The target was the phage gp6-like head-tail connector protein from Lactococcus.

Target sequence: MTLEEIKTWVDNKLSAFKLRMRIGSNAEDKNLRQMLTSSATTLIRLTGARDLDDPTLVSLIFDRARYEYNDALDEFVGNYHEEINMLYVQYGLEGDADDNKPETGQE

Starting binder, a nanobody numbered sequentially: QVQLVESGGGLVRTGGSLRLSCAASGSSLSYLLFKWYRQAPGLQREWIATIRYSGRTSYASSVEGRFTGSRENEETVYLYLNNLEPEDTAVYYCEVQNFLREEYYWGQGTQVTVSS

All structures and binding changes were computed, and none was confirmed by measurement.

## Trial 1

Y31L (CDR1) replaced a hydrogen-bond partner of target E75, K35Y (CDR1) a lysine bonded to the backbone of target M21 and R22, and F99M (CDR3) a ring against target N70 and A72. Modelling indicated that the mutations weakened the interface. M99 kept comparable contacts, but L31 only rested against E75 and Y35 had no stable partner, so lost hydrogen bonds may have been responsible.

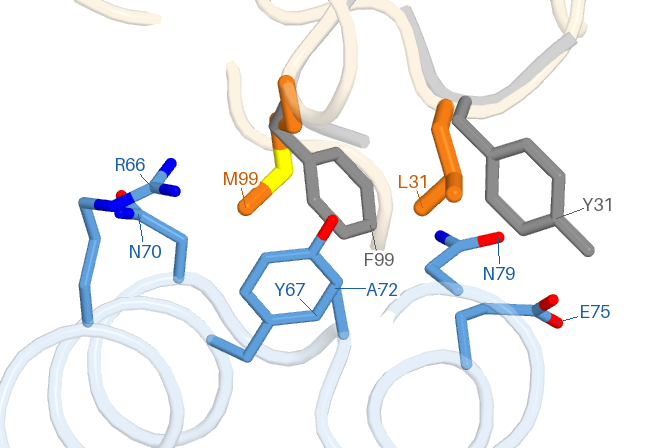
F99M and Y31L near target R66, Y67, N70, A72 and E75, with the old binder superposed on the new pose (old side chains gray, new orange, target blue). Only one of the repeated predictions is pictured each time, with dashes for its possible hydrogen bonds; only those that persist from model to model count as bonds in the text.

## Trial 2

L33P (CDR1) altered a contact with target Y69, while in CDR2 Y53F altered a ring grazing target N70 and R56T removed a salt bridge to target D71. The variant was predicted to be far less able to bind. No reliable pose emerged; proline's backbone constraints and the missing charge were both plausible causes.

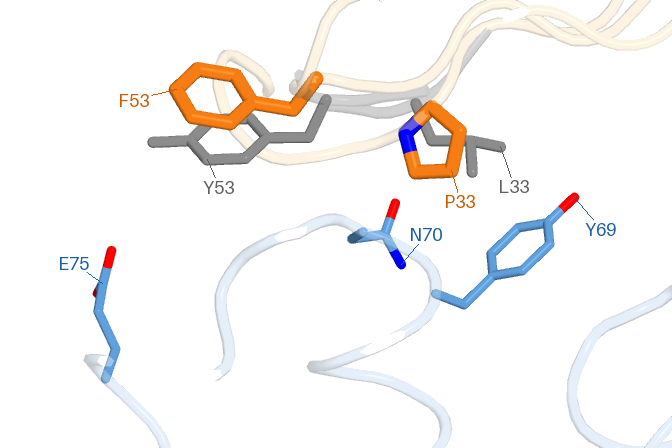
L33P and Y53F, superposed on the earlier pose, near target Y69, N70 and E75.

## Trial 3

Y53R, S54K and S58N altered CDR2, where Y53 skimmed target N70 and the serines hydrogen-bonded to target D71 and E28, respectively. On evaluation, this binder was expected to bind more weakly than the running best. R53 and K54 formed salt bridges with target E75 and D74, but N58 lost E28 and binder Y31 lost E75. The losses apparently outweighed the new pairs.

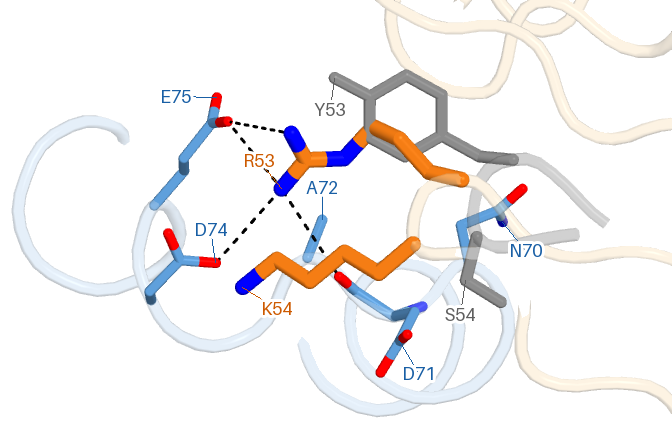
Y53R and S54K near target D71, D74 and E75.

## Trial 4

S54R replaced the serine bonded to target D71. Relative to the running best, it was predicted to favor complex formation greatly, and it was carried forward. R54 hydrogen-bonded to the D71 backbone and formed salt bridges with target D74 and E75. Arginine's length and broad, positively charged tip probably let it engage the whole acidic cluster.

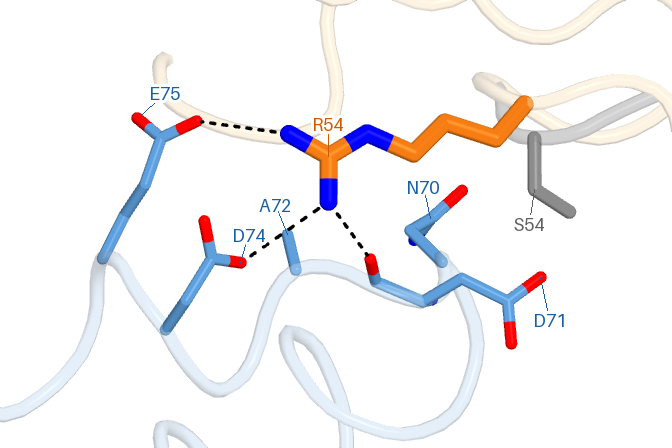
S54R near target D71, D74 and E75.

## Trial 5

R54N removed those salt bridges, while F99I and L100I changed two CDR3 residues lying against target Y67. For this binder, the mutations severely hindered predicted binding. The complex could not be modelled confidently. Short, neutral asparagine was unlikely to replace arginine, although the branched isoleucines may also have fitted poorly.

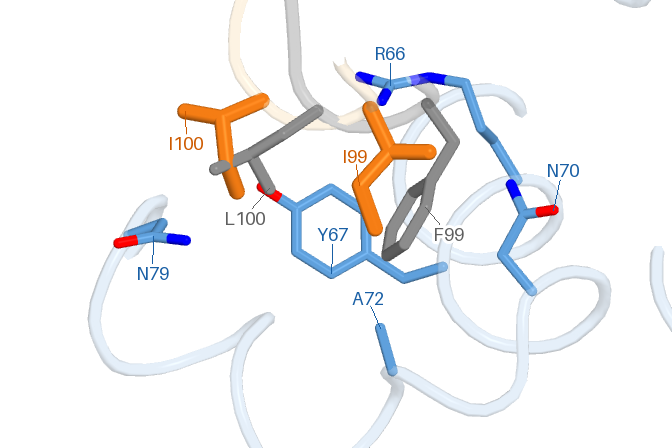
F99I and L100I near target R66, Y67, N70 and A72.

## Trial 6

Y104F removed the hydroxyl from a CDR3 tyrosine that lay against target R22 and hydrogen-bonded to it. The model indicated a weaker interface. F104 kept the packing without the bond, suggesting that a polar group was useful here.

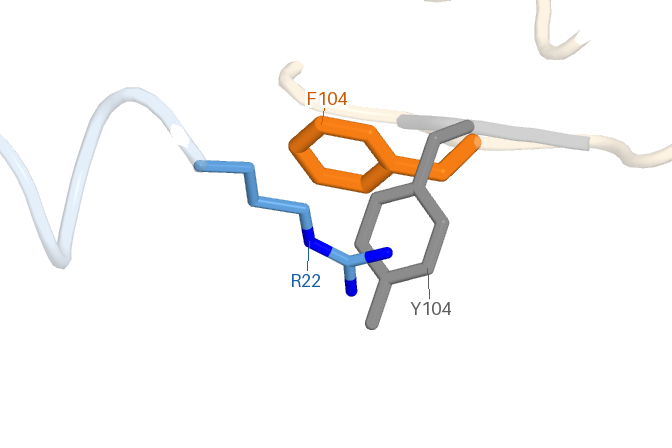
Y104F beside target R22.

## Trial 7

R52W, Y53T and S58K replaced CDR2 residues that, respectively, bonded to the backbone of target Y69, touched target N70 and A72, and bonded to target E28. This variant was expected to be much less able to bind. It had no dependable pose, so no mutation could be singled out.

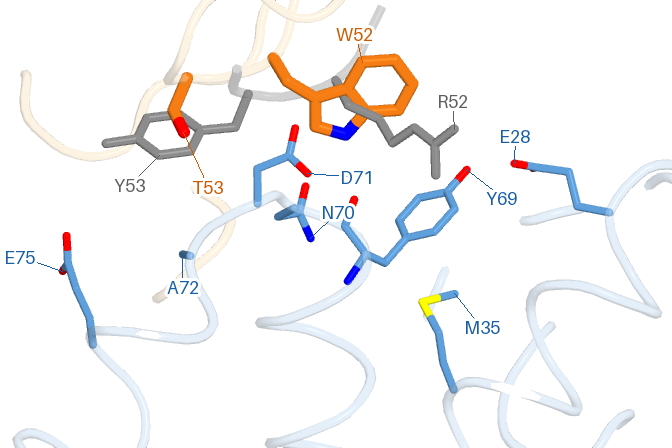
R52W and Y53T near target Y69, N70, D71 and A72.

## Trial 8

F99W enlarged the ring resting on target Y67, N70 and A72, at a position whose backbone bonded to target R66. The computed binding was stronger, and the variant became the running best. W99 kept the same partners, and binder L100 gained a backbone hydrogen bond to R66. The larger indole probably covered this patch more fully.

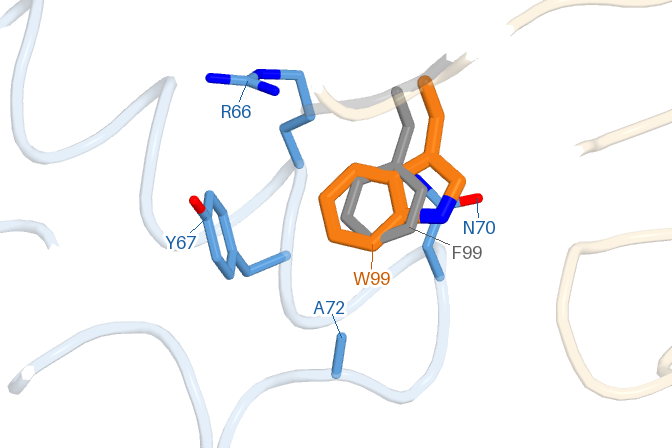
F99W near target R66, Y67, N70 and A72.

## Trial 9

Y53R, now tested alone, replaced a ring lying against target N70. Relative to the running best, it seemed in the model to disfavor complex formation. R53 formed a salt bridge with target E75, but the N70 packing and binder Y31's bond to E75 disappeared. With binder R54 already paired to E75, a second arginine may have added too little to repay these losses.

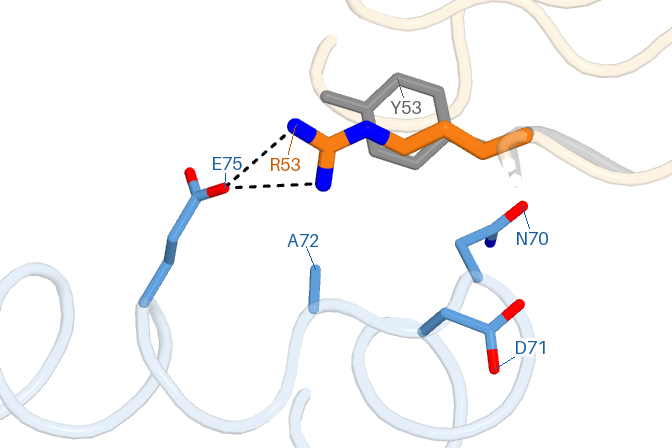
Y53R near target N70 and E75.

## Trial 10

L33T, T50I (CDR2) and Y104Q replaced a leucine against target Y69, a threonine scarcely reaching it, and a tyrosine against target R22. Together they helped predicted binding, and all three were kept. T33 hydrogen-bonded to target N70, I50 took over the Y69 packing, and Q104 stayed against R22. Binder K35 gained a salt bridge to target E28 and a hydrogen bond to Y69, although bonds from K35 to the R22 backbone and from binder Y31 to target E75 were lost. The reorganization around Y69 probably helped, but individual contributions were unresolved.

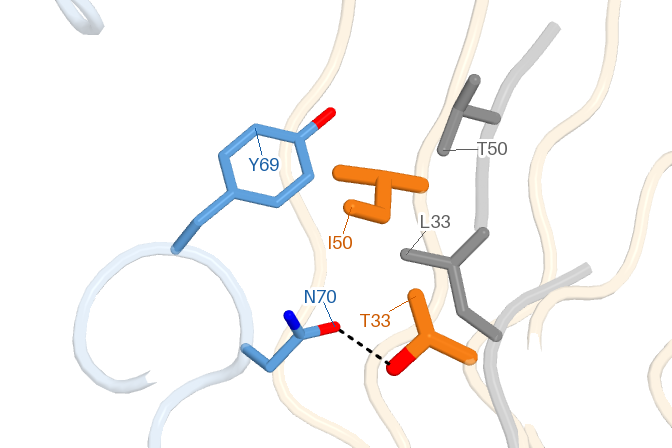
L33T and T50I near target Y69 and N70.

## Trial 11

Y53R replaced a tyrosine now contacting target A72 and E75, R54K the arginine spanning target D74 and E75, and W99F the indole against target Y67. According to the model, the interface weakened. R53 paired with E75, K54 reached only D74, and F99 retained the same partners. Each mutation could have contributed, since the tyrosine, arginine and tryptophan had each been favored in a single substitution.

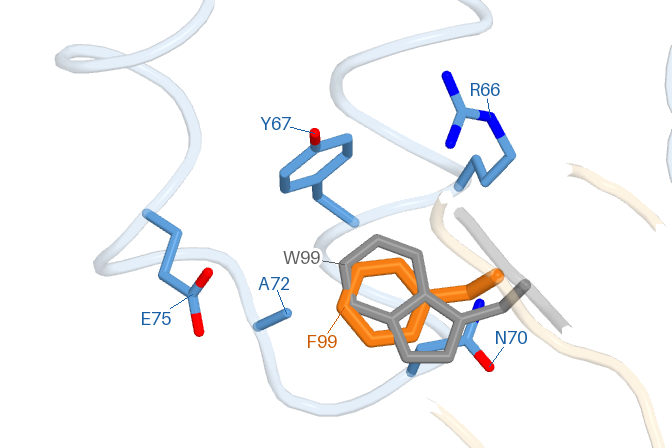
W99F near target R66, Y67, N70 and A72.

## Trial 12

Y53W replaced the ring that touched target A72 and hydrogen-bonded to target E75. The variant was predicted to be about as able to bind, and was not adopted. W53 lay against target N70 and A72 and bonded to the N70 backbone, apparently trading one hydrogen bond for another while preserving aromatic packing.

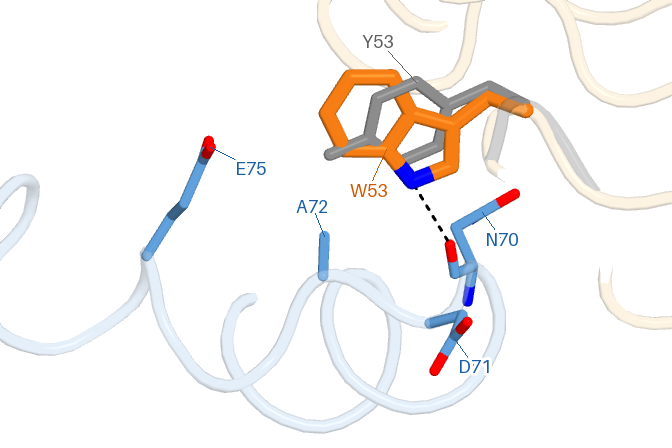
Y53W near target N70, A72 and E75.

## Trial 13

T33A removed the hydroxyl bonded to target N70. This binder was computed to bind more weakly than the running best. A33 hardly reached N70, and binder K35 lost its salt bridge to target E28. Threonine therefore seemed both to supply a bond and to support a neighboring contact.

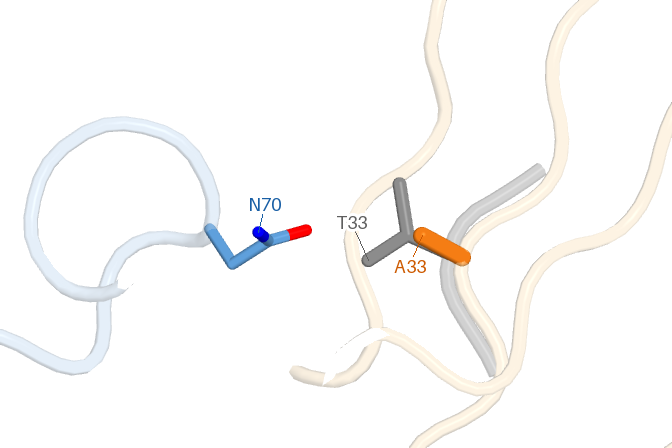
T33A beside target N70.

## Trial 14

R52M, R54F and W99R replaced the residues engaging the target's Y69 backbone, acidic cluster and Y67 patch, respectively. Relative to the running best, they were predicted to disfavor complex formation sharply. No credible pose was obtained. Removing two positive charges near acidic residues while placing one near target R66 probably mismatched the surface.

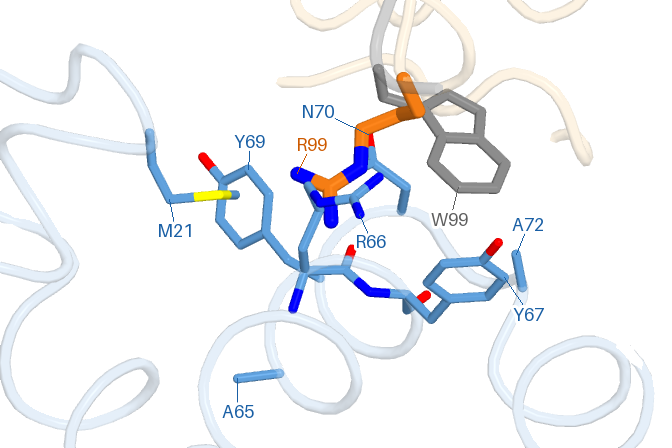
W99R, superposed on the earlier pose, near target R66, Y67, N70 and A72.

## Trial 15

K35R replaced the lysine paired with target E28 and hydrogen-bonded to target Y69. For this binder, it was roughly binding-neutral in the prediction, and lysine was retained. R35 kept both interactions and also touched target I23, suggesting that either long, positive side chain sufficed.

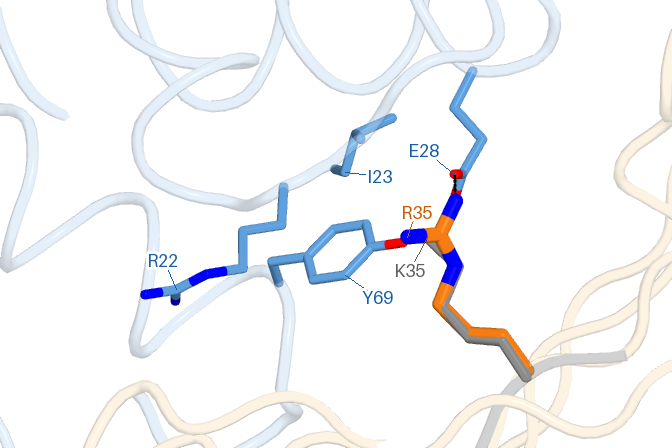
K35R near target I23, E28 and Y69.

## Trial 16

E102D shortened a CDR3 glutamate that formed salt bridges with target R20 and R66, despite lying near the like charge of target D63. Modelling indicated a weakened interface. D102 kept a backbone bond to target R22 and gained a salt bridge with it, but lost both original bridges. Glutamate's extra methylene probably provided the necessary reach.

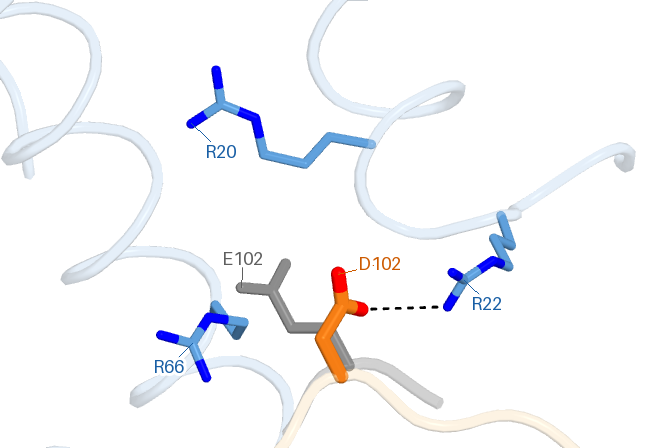
E102D near target R20, R22 and R66.

## Trial 17

R52K replaced an arginine that bonded to the backbone of target Y69 and lay against target N70 and D71. The variant was expected to be less able to bind. K52 preserved these interactions and added packing against Y69, so the contacts did not explain the decline.

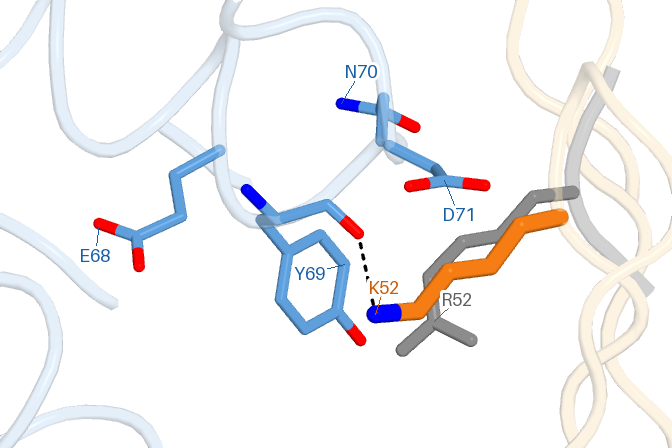
R52K near target Y69, N70 and D71.

## Final design and target preferences

The best design came from trial 10 and carried L33T, T50I, S54R, F99W and Y104Q. It had a confidently modelled interface and was predicted to bind far better than the starting nanobody.

Final sequence: QVQLVESGGGLVRTGGSLRLSCAASGSSLSYLTFKWYRQAPGLQREWIAIIRYRGRTSYASSVEGRFTGSRENEETVYLYLNNLEPEDTAVYYCEVQNWLREEQYWGQGTQVTVSS

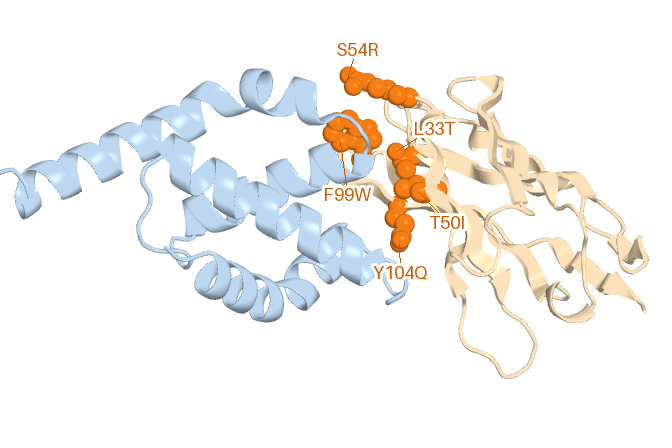
The final complex, with the target pale blue, the binder pale orange and side chains differing from the start as orange spheres.

The predictions favored complementary charges with sufficient reach: binder R54 across target D71, D74 and E75, binder E102 between target R20 and R66, and lysine or arginine at binder position 35 toward target E28. Around target Y67 to A72, they favored tryptophan at binder position 99, tyrosine or tryptophan at 53, arginine at 52 and threonine at 33. Binder I50 against target Y69 and Q104 against target R22 were supported only as part of a combined change.

The single mutations to avoid, according to the predictions, were those that shortened binder E102, removed the polar group at 33 or 104, or put lysine at 52. Arginine at 53 was also disfavored, showing that a new salt bridge did not necessarily pay for the contacts it displaced.